The target was UPF0254 protein MmarC5_0742 from Methanococcus maripaludis.

Target sequence: MISVATAECFTHGKIGIKIHKMACGYRELEKDPNYGIINGNVFVMASMFLPSKKGIESILNVKLPEPDYVFKYSKAYTQENDILVAKMVANALKNKLKCNIAISSTAGVGKGAVCILTDNNEYVFTSDVYGDLIKGENILKRQTNGLNKSFDTFVEILKKEYGLK

Starting nanobody, numbered sequentially along the chain: EVQLVESGGGLVQPGGSLRLSCAASGFPFIVYPMSWVRQAPGKGLEWIGRIGSFGTANYNPSLESLVTISRDNSKNTLYLQMNSLRAEDTATYYCARLALTADPRDDLKGLDVWGQGTTVTVSS

Predicted complex (target, then binder):
């Protein structure tokens, strides 16, 4: 079985929850075309919603760059720093949990970033939606797009890197 | 002025080892995956491998036993260690930067910045 863990900010832990529901065979997802690829082949070690720099650093033993912006207790970054932070968090998560696949997400001002780190590859991508956490623009639309794109990318990785059908 | 400069090429005997370096400047090195590519005289480009920001590496299967890619993010430097060199390893070796959104599985696609190369000659 392929072990998966997630450390999510802007997707609120929903990537890991969706993977878990399919991996465990929740009946509401039986008709999803990706059900057979995930069910019985994957297990979720943890799905974490980690919105703060302090929480991420404490749980994952990683030192993040200073945020470009502050949104209450949440960290927020520019596009370039979202990409770097997503990579740092996925790397720290994989090292801590020794999972096969680590998924991270973060989004401040821009399209955000998602990193999927496997045993063989580092996949990094953005949502398709420009948002601004500080101004409150497109937050839900960016989250929904990021969740869907992350899940679709995860499934493609299972097919092409792990040979699942 | 994004720049990649390879060094460490030269003449080496068969069975020998060589370590190439690639100095990066003008961009945030740690953010980008990096690749090595080579071109033997009169031949096309051959992808050697790539390395992610924190050391996850993937190699051309035909070269995997000969090469190790590493990076030192504090020095903005990419490395290629080559061992047990043979005459067919004679080539110009290039370092290249992978665009941030490029598919990491694409061997030669998505390489947006290239060095000028360093030449390795394996000869008695």
């Amino acid at each position: 079985m392929i072990s998966v863990a997630t450390a999510e900010c802007f997707t609120h832990g929903k990537i890991g929850i969706k993977i878990h529901k399919m991996a465990c065979g929740y009946r509401e997802l039986e008709k999803d075309p990706n059900y057979g690829i995930i069910n019985g082949n994957v297990f979720v070690m943890a799905s974490m919603f980690l919105p703060s720099k302090k929480g991420i650093e404490s749980i994952l033993n990683v030192k993040l760059p200073e945020p470009d912006y502050v949104f209450k207790y949440s960290k927020a970054y520019t596009q370039e720093n979202d990409i770097l932070v997503a990579k740092m968090v996925a790397n720290a998560l994989k090292n801590k949990l020794k999972c096969n696949i680590a998924i991270s997400s973060t989004a401040g001002v821009g399209k955000g970033a998602v990193c999927i780190l496997t045993d063989n590859n580092e996949y990094v991508f953005t949502s398709d939606v420009y948002g601004d956490l500080i101004k409150g623009e497109n937050i839900l639309k960016r989250q929904t797009n990021g969740l869907n794109k992350s899940f679709d990318t995860f499934v493609e990785i299972l097919k092409k890197e792990y040979g699942l059908k | 002025e994004v720049q990649l400069v390879e060094s460490g090429g030269g003449l080496v005997q068969p069975g020998g080892s060589l370590r190439l370096s690639c100095a990066a400047s003008g961009f945030p090195f740690i953010v980008y995956p990096m690749s090595w590519v080579r071109q033997a005289p009169g031949k096309g480009l051959e992808w050697i491998g790539r390395i992610g920001s924190f050391g996850t590496a993937n190699y051309n299967p035909s070269l995997e036993s000969l090469v190790t890619i590493s990076r030192d993010n504090s020095k903005n430097t990419l490395y290629l260690q080559m061992n047990s060199l043979r005459a067919e390893d004679t080539a110009t070796y290039y370092c290249a930067r992978l665009a941030l959104t490029a598919d990491p599985r694409d061997d030669l696609k998505g390489l947006d910045v290239w060095g000028q190369g360093t030449t390795v000659t394996v000869s008695s």

Nothing was measured at the bench; all structures and effects on binding were a model's predictions.

## Trial 1: Position 103

The nanobody's CDR3 loop received aspartate 103 to valine, where the aspartate had only grazed target Tyr123. The variant ranked lower than the starting design, which remained the reference. Val103 packed against target Phe125, Lys149 and Thr153, but the pose shifted. Binder Val31 lost its backbone hydrogen bond to target Lys87, and binder Phe54 left target Met88 and Asn91, losses that probably outweighed the gain.

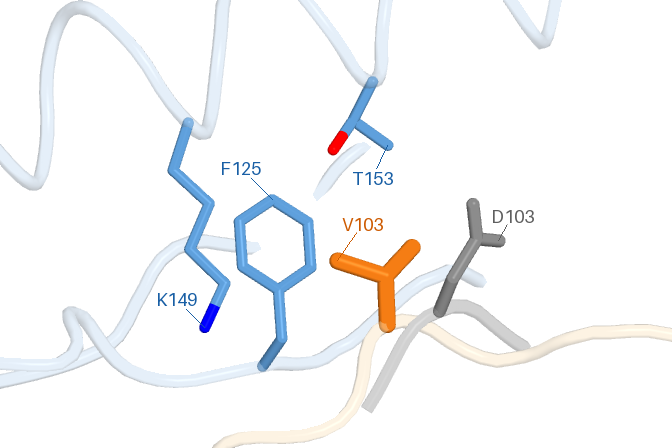
Aspartate 103 (gray, old binder overlaid on the new pose) to valine (orange), with target Phe125, Lys149 and Thr153 in blue. These views use one predicted model apiece and draw its polar contacts as dashes; only those that persist from model to model count as bonds in the text.

## Trial 2: Positions 54 and 104

Phenylalanine 54 to leucine in CDR2 accompanied proline 104 to methionine in CDR3. The phenylalanine had rested on the target's helical Lys87, Met88 and Asn91, and the proline on its strand residue Tyr123. The pair underperformed badly in silico. No reliable pose emerged, so contacts could not explain the result.

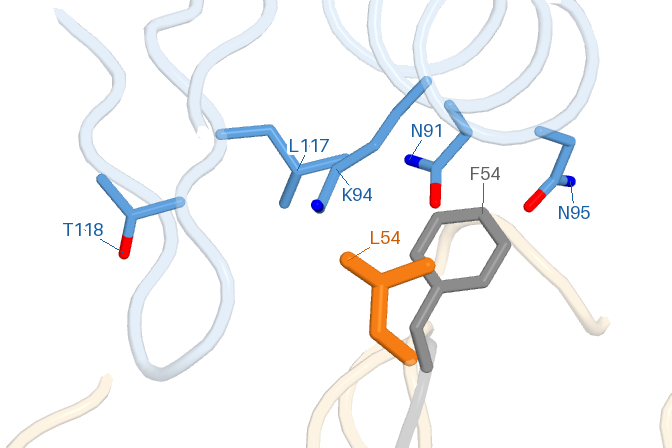
Phenylalanine 54 to leucine, with the old binder overlaid on the new pose, near target Asn91, Lys94 and Leu117.

## Trial 3: Position 57

Alanine 57 to threonine altered a CDR2 residue that brushed target Asn120. The ranking hardly moved, and the change was not kept. Threonine made the same marginal contact, suggesting that this side chain contributed little.

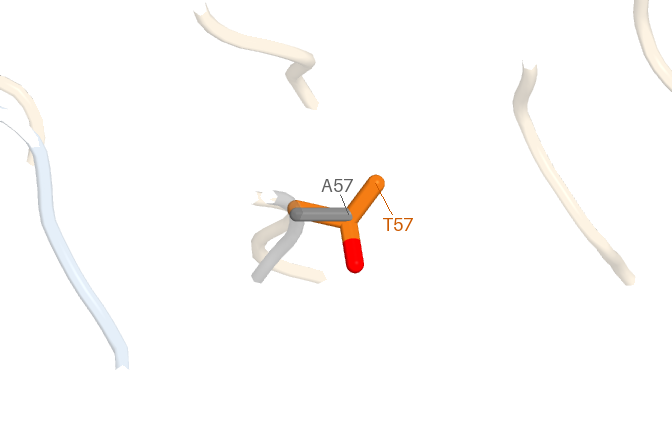
Alanine 57 to threonine, with no target residue close enough to draw.

## Trial 4: Position 28

In CDR1, proline 28 to leucine replaced a residue in faint contact with target Glu80. The change was computed to be unfavorable. Leucine packed against Glu80, while binder Thr56 lost target Asn121. Hydrophobic contact with an acidic residue may have been poor compensation for proline's rigidity.

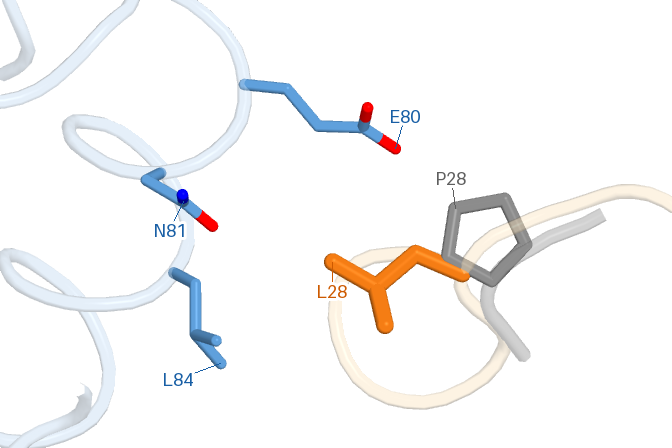
Proline 28 to leucine, beside target Glu80, Asn81 and Leu84.

## Trial 5: Positions 58 and 101

Asparagine 58 to alanine in CDR2 came with threonine 101 to phenylalanine in CDR3. The asparagine had skimmed target Asn120 and Asn121, and the threonine target Val124. This variant ranked far higher and became the reference.

Ala58 stayed peripheral, whereas Phe101 lay against target Ile83, Val124, Phe125 and Thr126. An aromatic ring spanning helix and strand plausibly buried nonpolar surface, although this trial alone could not divide the credit.

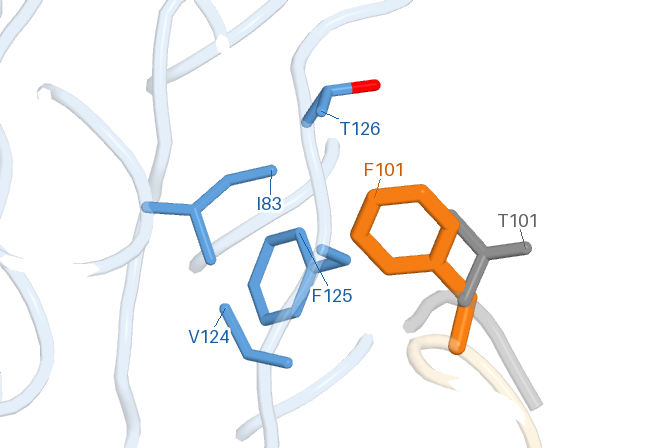
Threonine 101 to phenylalanine, with target Ile83, Val124, Phe125 and Thr126.

## Trial 6: Position 105

Arginine 105 to lysine altered a CDR3 residue lying against target Tyr123 and the similarly charged Lys160. Lysine underperformed in silico. It only grazed those residues and target Asn121. Since the charge was unchanged, arginine's reach and flat guanidinium group probably mattered.

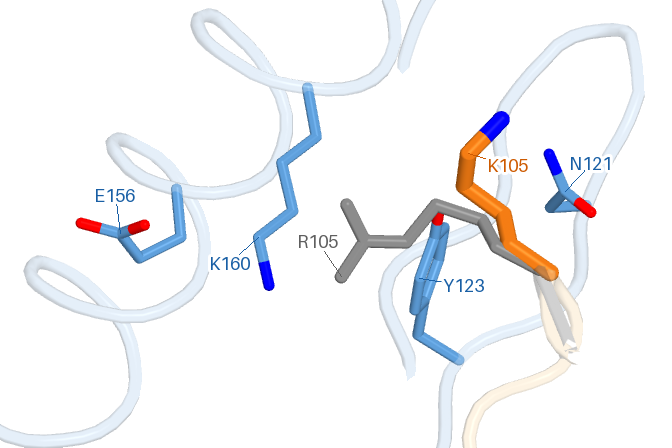
Arginine 105 to lysine, near target Asn121, Tyr123 and Lys160.

## Trial 7: Position 52

Glycine 52 to leucine added a side chain where CDR2 had scarcely met target Glu122. The design ranked lower. Leu52 packed against target Asn121 and Glu122, but binder Thr56 lost target Leu117 and Asn121. The added bulk seemed to displace neighboring contacts.

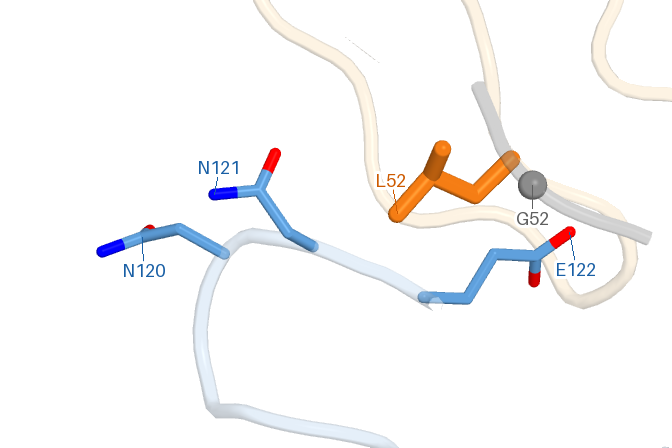
Glycine 52 to leucine, beside target Asn120, Asn121 and Glu122.

## Trial 8: Position 31

The CDR1 change was valine 31 to tryptophan. Valine had contacted target Leu84, with its backbone hydrogen-bonded to target Lys87. The computed effect was unfavorable. Tryptophan kept the bond but packed against target Glu80, and both it and binder Ile30 lost Leu84. The ring was probably too large for that spot on the helix.

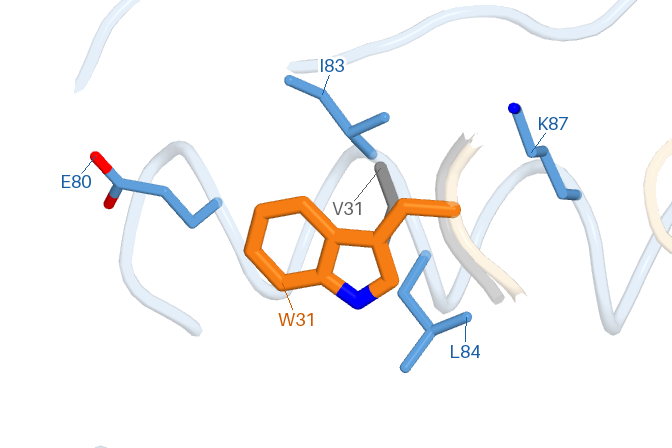
Valine 31 to tryptophan, with target Glu80, Leu84 and Lys87.

## Trial 9: Positions 54 and 100

Phenylalanine 54 to tryptophan was paired with leucine 100 to isoleucine in CDR3. The phenylalanine had covered target Lys87, Met88 and Asn91, and the leucine target Ile83. Together they ranked far below the reference.

Trp54 kept those partners and hydrogen-bonded to the Lys87 backbone, while Ile100 moved to target Val124. Binder Ile30 and Val31 both lost target Leu84. Disturbed helix packing may have outweighed the new bond, but neither change was tested alone.

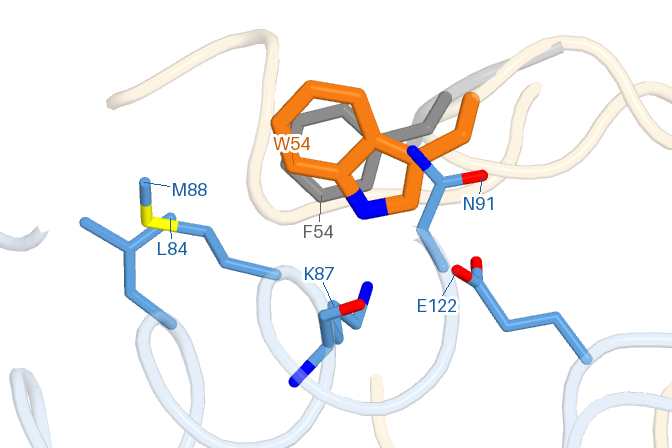
Phenylalanine 54 to tryptophan, near target Lys87, Met88 and Asn91.

## Trial 10: Position 52

Glycine 52 to tyrosine put a ring at the position bordering target Glu122. It underperformed by a wide margin in silico. The binder could not be placed with confidence, so crowding, as suspected with leucine, remained an inference.

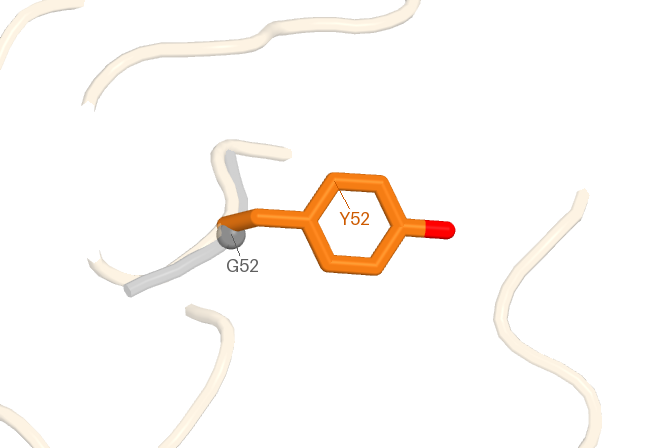
Glycine 52 to tyrosine, with the old binder overlaid on the new pose and no target residue near enough to draw.

## Trial 11: Position 31

Valine 31 to isoleucine added one carbon to the side chain resting on target Leu84. The variant outperformed the reference in silico and replaced it. Ile31 retained Leu84 and the backbone bond to target Lys87 while also reaching target Glu80. Elsewhere, binder Arg105 gained a hydrogen bond to target Tyr123. Unlike tryptophan, isoleucine apparently extended the packing without disrupting it.

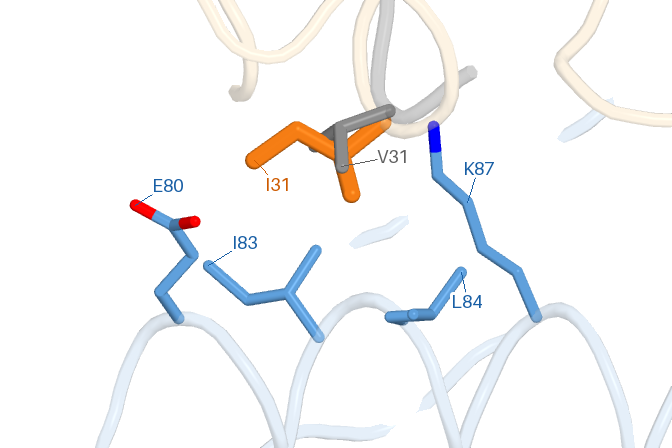
Valine 31 to isoleucine, with target Glu80, Leu84 and Lys87.

## Trial 12: Positions 52 and 105

Glycine 52 to lysine, beside target Glu122, came with arginine 105 to glutamate, where arginine had engaged target Tyr123 and Lys160. The combination was computed to be strongly unfavorable.

Lys52 hydrogen-bonded to the target backbone at Thr118 and Asp119, but binder Thr56 lost target Leu117 and Asn120. Glu105 bonded to target Asn121 and Tyr123, yet sat near target Glu161. Crowding, charge repulsion or both could have been responsible.

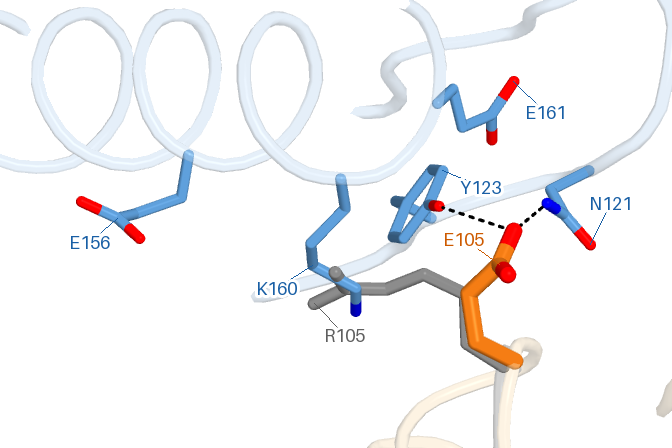
Arginine 105 to glutamate, among target Asn121, Tyr123, Lys160 and Glu161.

## Trial 13: Position 53

Serine 53 to threonine modified a CDR2 residue hydrogen-bonded to target Lys87 and, through its backbone, to target Glu122. Threonine ranked lower. Both bonds survived, but binder Pro28 lost target Glu80, and binder Arg105 traded its bond to target Tyr123 for one to the target's Lys160 backbone. The local contacts offered no clear explanation.

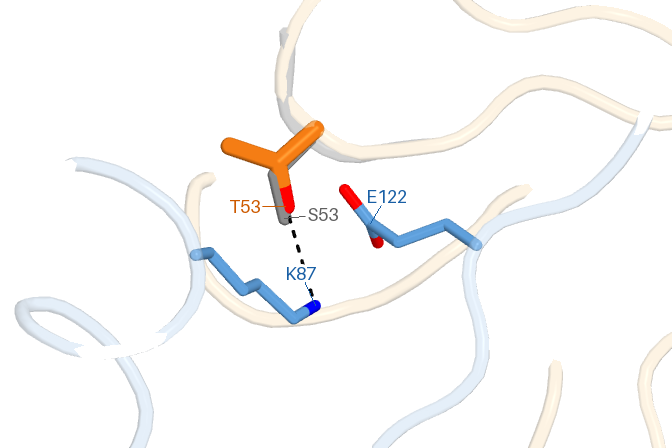
Serine 53 to threonine, with target Lys87 and Glu122.

## Trial 14: Position 101

Phenylalanine 101 to threonine removed the ring lying on target Ile83, Val124, Phe125 and Thr126. This reversal ranked far lower. Threonine held no steady contact, and binder Leu100 also lost Ile83. Because binder Ala58 stayed in place, the result pointed to Phe101 as the likely main source of the gain in trial 5.

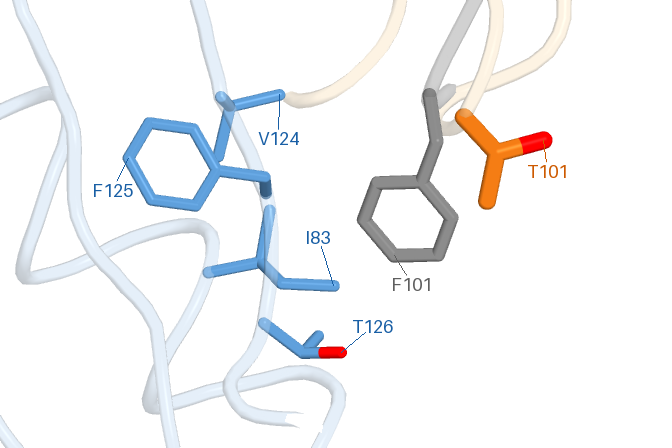
Phenylalanine 101 to threonine, with target Ile83, Val124, Phe125 and Thr126.

## Trial 15: Position 104

Proline 104 to leucine replaced a residue seated against target Asn121 and Tyr123. It underperformed slightly in silico. Leucine kept both partners, but binder Arg105 lost Tyr123 and binder Leu100 lost target Ile83. Proline may have helped hold CDR3 in shape.

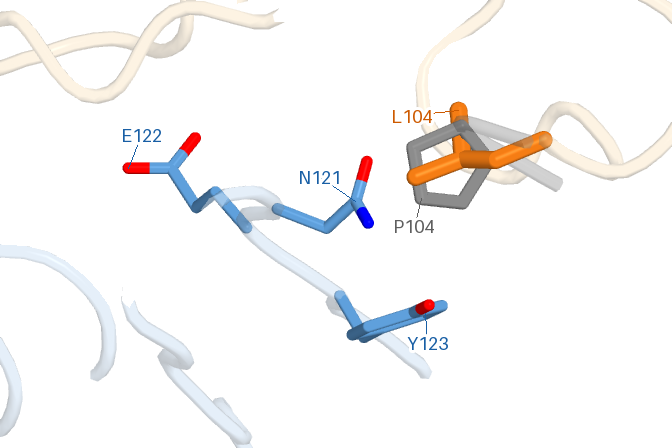
Proline 104 to leucine, beside target Asn121, Glu122 and Tyr123.

## Trial 16: Positions 56 and 104

Threonine 56 to lysine in CDR2 was combined with proline 104 to phenylalanine. The threonine had contacted target Leu117, Asn120 and Asn121, and the proline target Asn121 and Tyr123. The computed effect was very unfavorable.

Lys56 bonded to the backbone of target Asp119 but approached the positive target Lys94. Phe104 spread over target Tyr123, Thr153, Ile157 and Lys160, while CDR1 lost its packing against target Glu80. Repulsion or loop rearrangement might have contributed, though the two changes could not be separated.

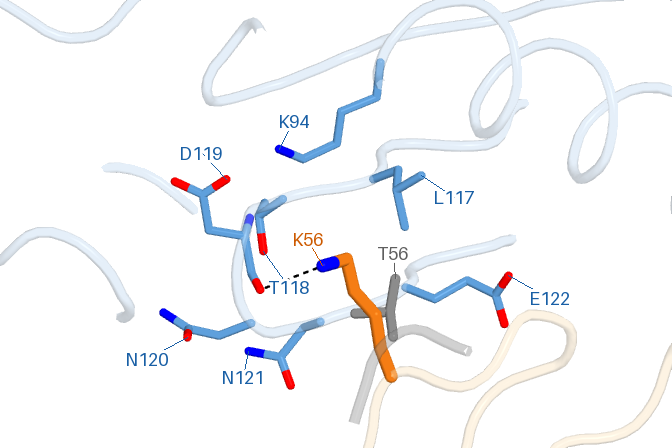
Threonine 56 to lysine, near target Lys94, Leu117 and Asp119.

## Trial 17: Position 33

Proline 33 to threonine altered a CDR1 residue just within reach of target Lys87. The variant ranked higher and became the reference. Thr33 only brushed target Lys87 and Glu122, but binder Ser53 gained another hydrogen bond to Glu122, and binder Ile31 moved from target Glu80 to Ile83. The benefit was probably indirect, perhaps because the loop could settle differently without proline.

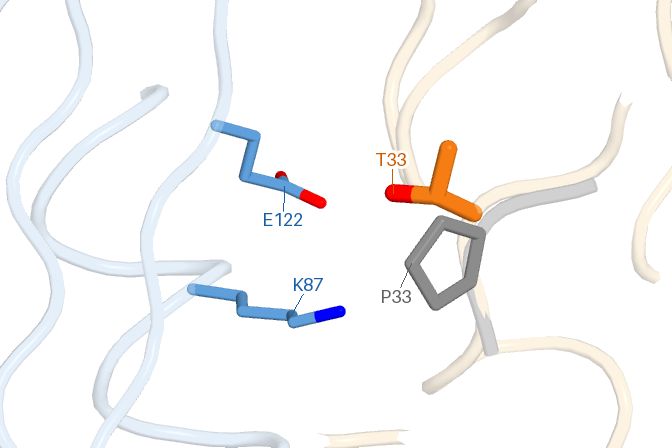
Proline 33 to threonine, with target Lys87 and Glu122.

## What the predictions favored

The best design came from trial 17 and ranked far above the start. It carried valine 31 to isoleucine, proline 33 to threonine, asparagine 58 to alanine and threonine 101 to phenylalanine.

Final sequence: EVQLVESGGGLVQPGGSLRLSCAASGFPFIIYTMSWVRQAPGKGLEWIGRIGSFGTAAYNPSLESLVTISRDNSKNTLYLQMNSLRAEDTATYYCARLALFADPRDDLKGLDVWGQGTTVTVSS

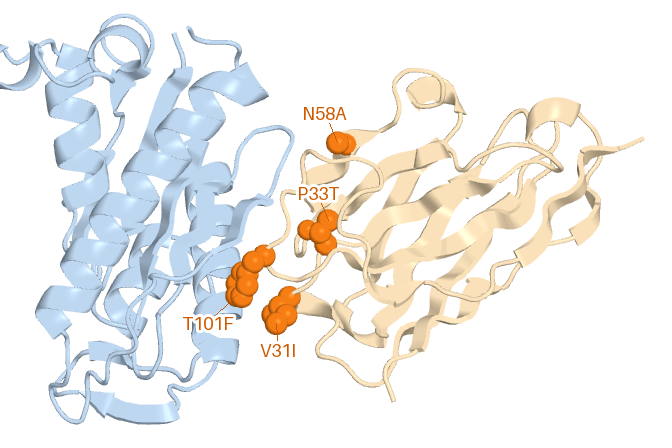
The final complex, with the target pale blue, the binder pale orange and side chains differing from the start as orange spheres.

Above all, the predictions favored an aromatic ring at binder position 101, bridging target Ile83 and the strand around Val124. The target helix suited a medium-sized aliphatic side chain at binder position 31, with binder Ile30, Phe54 and Leu100 supplying further packing. On the binder's polar side, the preferences were a small Ser53 bonding to target Lys87 and Glu122, and a long Arg105 against target Tyr123, while Thr56 covered target Leu117, Asn120 and Asn121.

Within the binder's loops, the predictions favored glycine at 52, proline at 28 and, mildly, at 104, but threonine at 33. They disfavored bulk at 52 and an oversized ring at 31. Placing new like charges near target Lys94 or Glu161 and replacing binder Phe54 also looked risky, though only paired changes tested these. Added contacts often failed to improve the predicted binding when they displaced existing packing.